Researcher: What surface does this 73-residue minibinder cover on its target, a dehydrogenase from Oceanospirillaceae?

Target: MSESRFAQLPETEQENLLFHLRLLKQSYEAFRDKEPFKGQELDQDAITFLAAFEQLIKDMVHIEPNHVFAGQKLVTQQIAKYPELTECWARDLLWYFGGDCLHYMPDEEIEKFQLLDDARYEAIDEGKPFDREKTRNRIFGLH

Starting binder: NEKIKELLKELKELVENQDEIIFVRYQDLESMIEKGDPKRQFLKQIKRIEHLAKMYDIDLEKVLEELRKEVEK

In silico complex, binder last:
């Protein structure tokens, strides 16, 4: 049902959305591999968290405008309730959601994601392809 | 800061009828001011809005530059 919204996005924004959606789904599975989200007998707090996470995935798929705020809220709730699991988030998602998520990122990391973002928009502006993985590896020092 | 709030209102009027993604990023700026977030994070969010404005061909240059100047005071 969001095919119209997706098709209306420039190709670069389609690629960017799919990239972050993949990371969000991967982060969801990382949480599902950890207590208290492992297995089938989840307590109510775990059920509520996973339901909000699944709704965030749906909102991003449907390009609901407020999915960014839902992401910010979910990260904040996760840190408050399950601080030991913060590493389950792909770091790119914290930058992508922005807002309060930036509070959980060191300044050096924020600067690196800003450089990555600048490079992406520069490539768009010049009509050039953007190799996110290669650029990210260069900026973060992963040769 | 009263000047920053005035500029945010001006920015809101320029973006509220545009693509909803840029409006959501504007709402982040508004929230950052209300919470007293660090200046450096506010400047990063301004940069994000500048990128979106350029991509969607929205002329926000003047209001964003004035915002940046007020924040850097």

Modeller: A mostly helical one. Binder helix 2 lies across target Pro65, Val68, Phe69 and Gln72, while helix 3 follows an acid-rich stretch from target Leu102 to Tyr121. Every structure and binding effect here is computed, not measured. Each variant is built on and compared with the reference, the best design so far.

Researcher: Is predicted binding enhanced by Lys47 to Arg with Met55 to Glu?

Modeller: No, essentially unaltered, so neither is kept. Arg47 preserves the salt bridge to target Asp118. Glu55 gains hydrogen bonds and a salt bridge to target Arg120, but repulsion from target Glu13 may offset them.

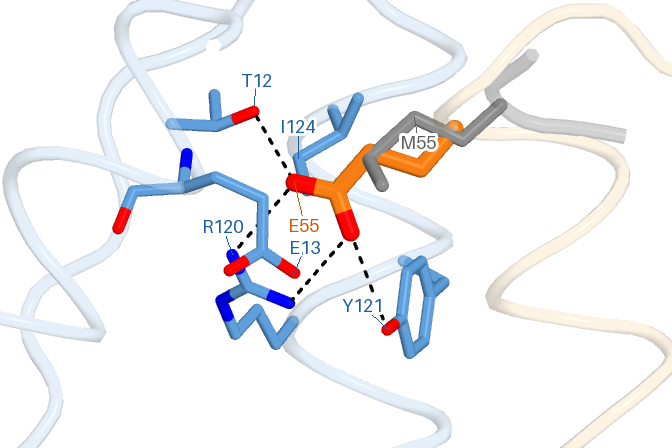
Met55 to Glu near target Glu13, Arg120 and Tyr121, with the old side chain gray, the new one orange and target residues blue. Throughout, dashed lines are the polar contacts of just the one model drawn; the text counts only contacts that most of the models share.

Researcher: Would Val24 to Ile bind any differently from the reference?

Modeller: Yes, more weakly in the prediction. Val24, on helix 2, nestles against target Pro65, Val68 and Phe69, whereas isoleucine keeps only Val68. The extra carbon apparently spoils a close fit.

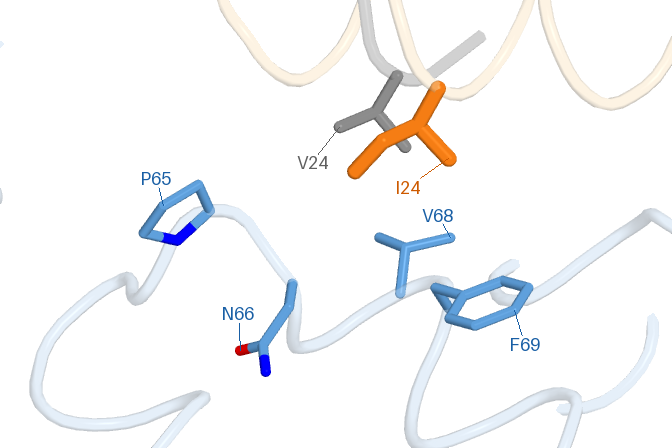
Val24 to Ile beside target Pro65, Val68 and Phe69.

Researcher: Is the binder improved by Glu20 to Ala with Lys35 to Leu?

Modeller: It appears not; predicted binding worsens. Ala20 still touches target Pro65, but Leu35 cannot replace lysine's salt bridge to target Asp100. That is a plausible cost, though either mutation could contribute.

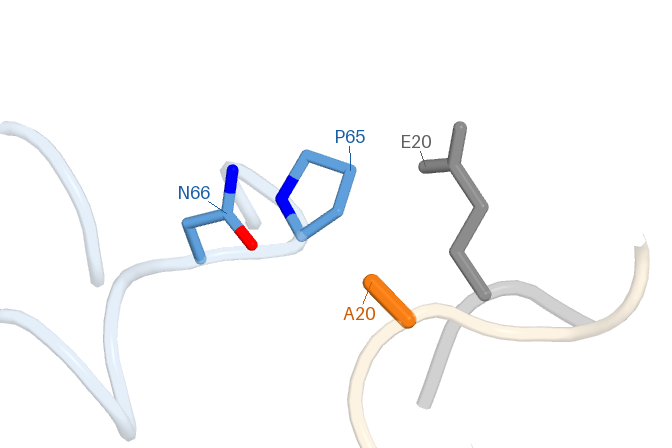
Glu20 to Ala near target Pro65 and Asn66.

Researcher: Would ordering Gln41 to Ala give me a better binder?

Modeller: No, a far worse one is predicted. Gln41, on helix 3, rests against target Leu102 and hydrogen-bonds to His103. Alanine is probably too short for either contact, but the variant has no reliable modelled complex.

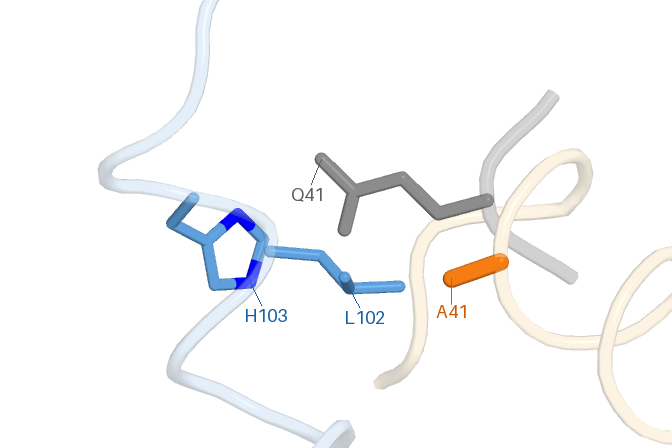
Gln41 to Ala beside target Leu102 and His103.

Researcher: How would you classify Glu20 to Pro with Gln27 to His?

Modeller: As affinity-reducing, by prediction. The two positions still touch target Pro65 and Phe69 respectively, yet binder Val24, Arg25 and Gln41 lose some packing. Proline may distort helix 2, although its effect is not isolated.

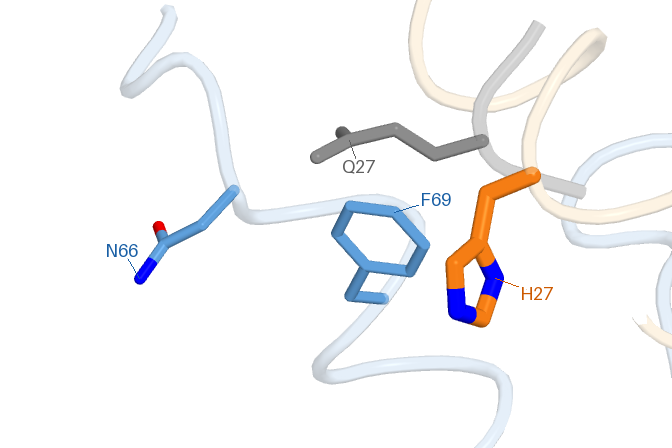
Gln27 to His near target Asn66 and Phe69.

Researcher: Does Asp28 to Met enhance binding?

Modeller: No, predicted binding is greatly diminished. Asp28, on helix 2, hydrogen-bonds to target Gln72, a role methionine is poorly equipped for. No dependable bound arrangement emerges to confirm that explanation.

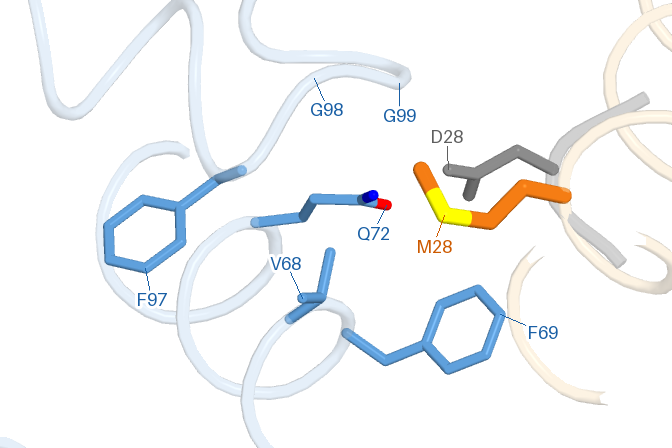
Asp28 to Met near target Phe69, Gln72 and Gly99.

Researcher: Would Val24 to Ile with Gln27 to Glu change binding?

Modeller: Yes, it is expected to be much weaker. Both original residues lean on target Phe69, and the variant's placement is uncertain. Since Ile24 alone does less harm, a negative charge beside that aromatic ring may add to the damage.

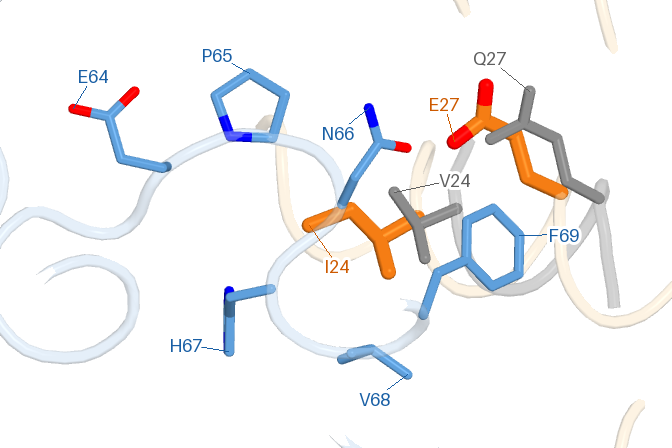
Val24 to Ile and Gln27 to Glu near target Pro65, Val68 and Phe69.

Researcher: Is Asp28 to Arg an improvement?

Modeller: It appears not; predicted binding worsens sharply, with no trustworthy complex. A long, positive side chain replaces the short hydrogen-bond acceptor facing target Gln72. Together with methionine, this suggests the site suits something compact and polar.

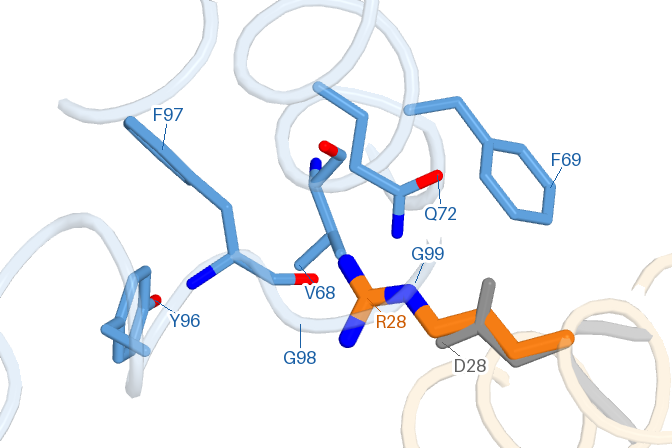
Asp28 to Arg, laid onto the earlier design's pose, near target Gln72, Phe97 and Gly99.

Researcher: Would I get a better binder by ordering Glu20 to Leu with Leu52 to Gln?

Modeller: No, an equivalent one is predicted, so neither is kept. Leu20 only grazes target Pro65, and position 52 hardly reaches target Tyr121 before or after. Binder Val24 and Arg25 lose some packing, so the contacts don't explain the tolerance.

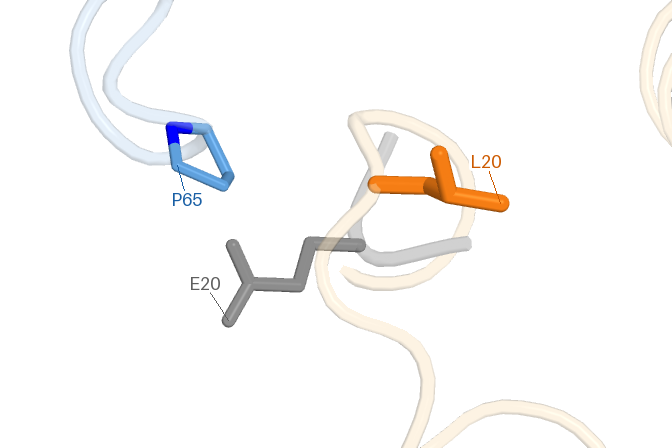
Glu20 to Leu beside target Pro65.

Researcher: Is Glu20 to Lys with Gln27 to Val affinity-enhancing, affinity-reducing or neutral?

Modeller: Strongly affinity-reducing, as computed. The original residues contact target Pro65 and Phe69, but the new contacts cannot be established. Position 20 tolerates leucine in another pairing, so suspicion leans toward the short, branched Val27, without clearing the charge reversal.

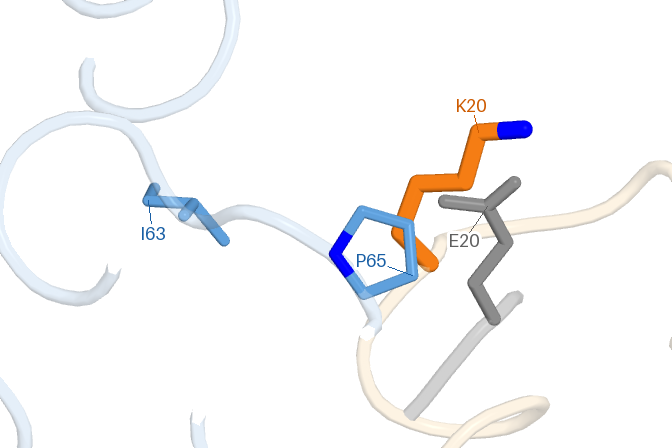
Glu20 to Lys near target Ile63 and Pro65.

Researcher: Is binding enhanced by Asp37 to Ser with Lys44 to Arg?

Modeller: No, the prediction is much diminished binding. Asp37, in the binder's loop, hydrogen-bonds to target His103. Lys44 lies along target Ile110 and Gln114 and pairs with Glu111. Without a credible complex, neither mutation can be singled out.

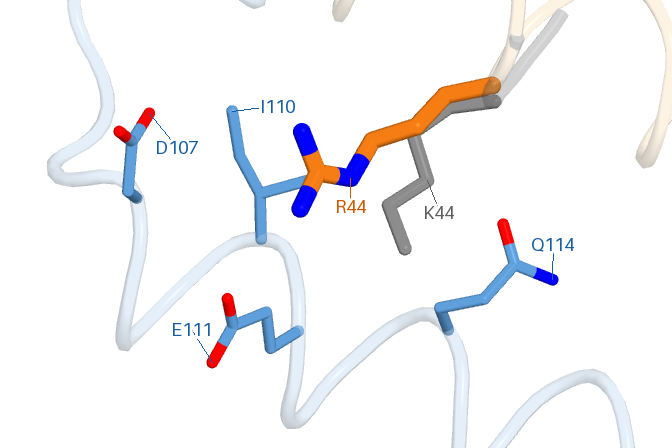
Lys44 to Arg near target Ile110, Glu111 and Gln114.

Researcher: Would Val24 to Phe make any difference?

Modeller: Yes, predicted binding is far weaker, and the binder finds no convincing placement. Valine's niche among target Pro65, Val68 and Phe69 seems too tight even for isoleucine, so a ring probably crowds it further.

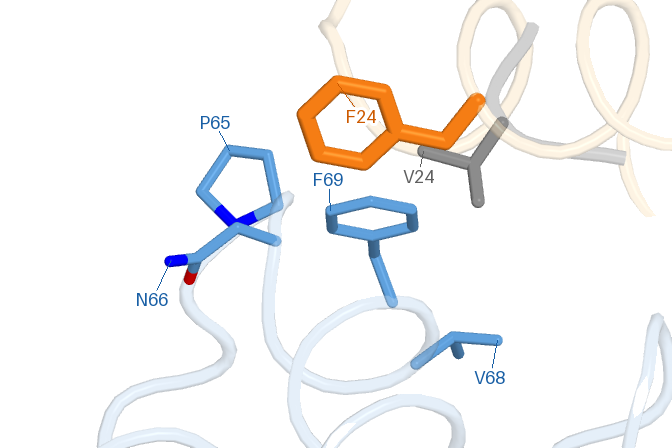
Val24 to Phe beside target Pro65, Val68 and Phe69.

Researcher: Does Lys35 to Leu with Lys44 to Gln improve the binder?

Modeller: Apparently not; modelled binding worsens. The lysines' salt bridges to target Asp100 and Glu111 disappear, as does binder Lys54's to target Asp125. Gln44 still touches target Gln114 but leaves Ile110. Removing positive charge likely suits this acidic surface poorly.

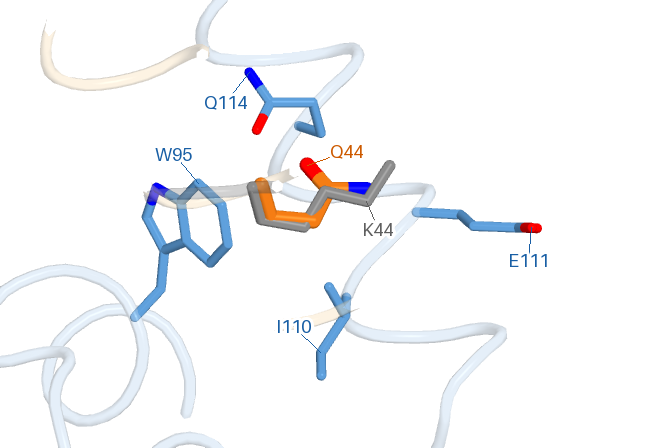
Lys44 to Gln near target Ile110, Glu111 and Gln114.

Researcher: Would His51 to Met be a better binder to order?

Modeller: No, it is predicted to be far worse. His51, on helix 3, sits against target Asp118 and Tyr121 and hydrogen-bonds to the aspartate. Methionine has neither a ring nor a side-chain donor, which may be why no reliable complex emerges.

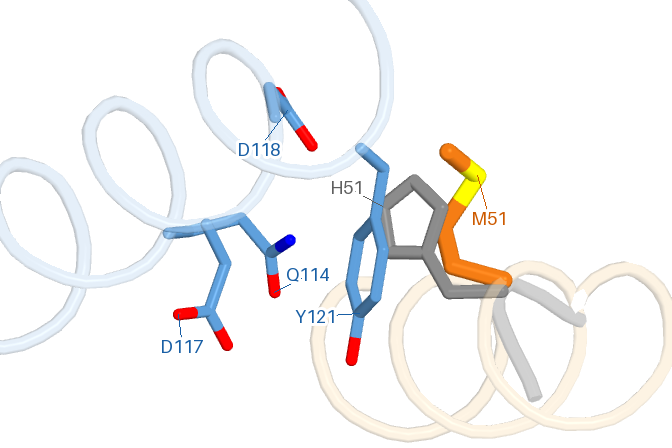
His51 to Met beside target Asp118 and Tyr121.

Researcher: How does Lys47 to Arg alone classify?

Modeller: Affinity-enhancing in the prediction, and it replaces the starting design as the reference. Like lysine, Arg47 contacts target Gln114 and forms a salt bridge with Asp118, so the contacts don't explain the gain. Its broad guanidinium group may engage the carboxylate better. Glu55 seemingly masks this benefit in the earlier pairing.

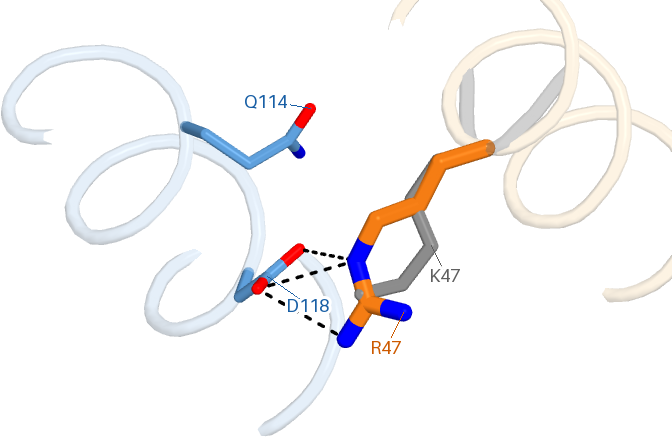
Lys47 to Arg beside target Gln114 and Asp118.

Researcher: Does adding Gln41 to Phe and Met55 to Ile enhance binding?

Modeller: Yes, predicted binding is greatly enhanced, and both join the reference. Phe41 trades the hydrogen bond to target His103 for packing against it, while keeping Leu102. Ile55 retains methionine's contacts with target Glu13 and Tyr121, and binder Tyr56 now reaches target Pro10. Better nonpolar packing is a likely reason, though the credit cannot be divided between the mutations.

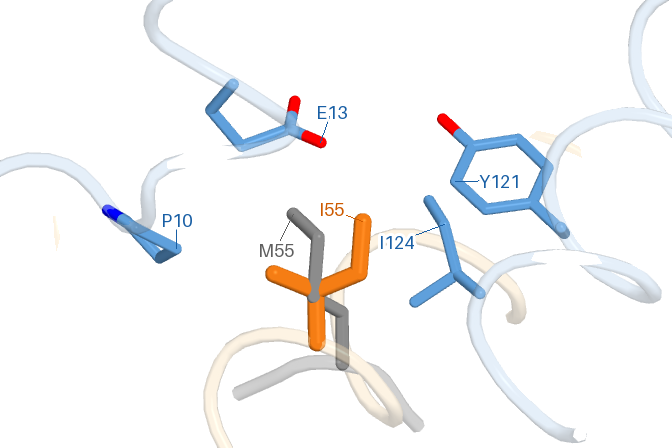
Met55 to Ile near target Pro10, Glu13 and Tyr121.

Researcher: Would Lys3 to Arg bind differently from that reference?

Modeller: No, essentially no differently as modelled, and it is not kept. Position 3 is on helix 1, where neither side chain makes lasting contact with the target.

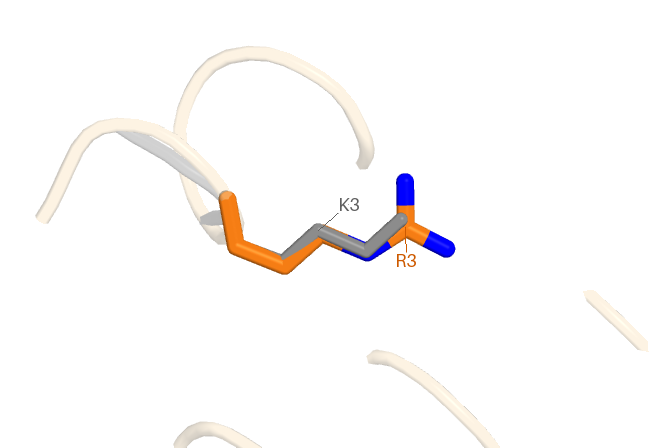
Lys3 to Arg, with no target residue close enough to be drawn.

Researcher: Is the binder improved by Asp37 to Leu?

Modeller: It appears not; predicted binding hardly changes, so Asp37 stays. Leucine rests against target Asp100 and His103, removing a like-charge pairing with the former but losing the hydrogen bond to the latter. These effects may cancel.

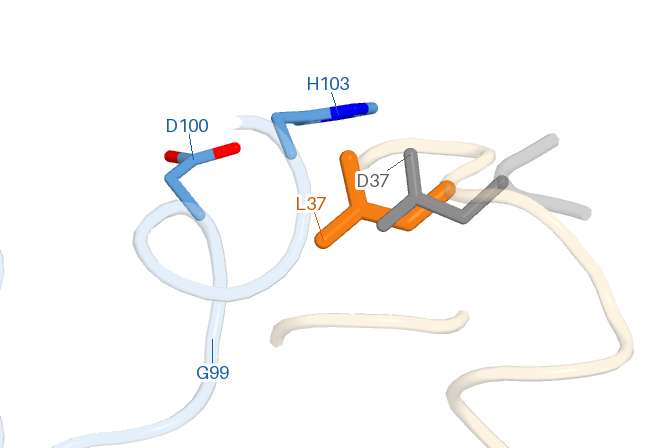
Asp37 to Leu near target Gly99, Asp100 and His103.

Researcher: Which design comes out best overall?

Modeller: The one carrying Gln41 to Phe, Lys47 to Arg and Met55 to Ile. It has a confidently modelled interface and is predicted to bind far better than the start.

Final binder: NEKIKELLKELKELVENQDEIIFVRYQDLESMIEKGDPKRFFLKQIRRIEHLAKIYDIDLEKVLEELRKEVEK

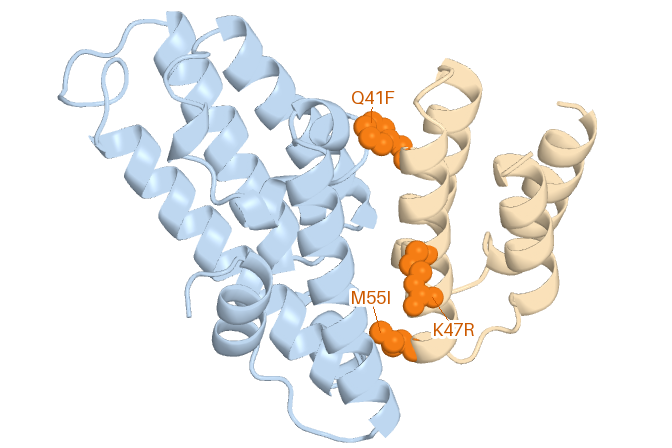
The final complex, with the target pale blue, the binder pale orange and side chains that differ from the start as orange spheres.

Researcher: What does this target want from a binder?

Modeller: On helix 2, the predictions favor small, nonpolar Val24 against target Pro65, Val68 and Phe69, and short, polar Asp28 facing target Gln72. On helix 3, they favor Arg47 and hydrogen-bonding His51 at target Asp118. They also favor, as a pair, aromatic Phe41 at target Leu102 and His103 and nonpolar Ile55 at target Tyr121.

Binder Gln27, Lys35 and Lys44 look worth keeping, though that evidence comes from paired mutations. Binder Arg25 and Arg48 hydrogen-bond to the target backbone, and Arg40 pairs with target Asp107, but their importance is untested. The predictions argue against enlarging binder positions 24 or 28, trimming 41 to alanine, putting methionine at 51, or stripping the positive charges that face the target's acids.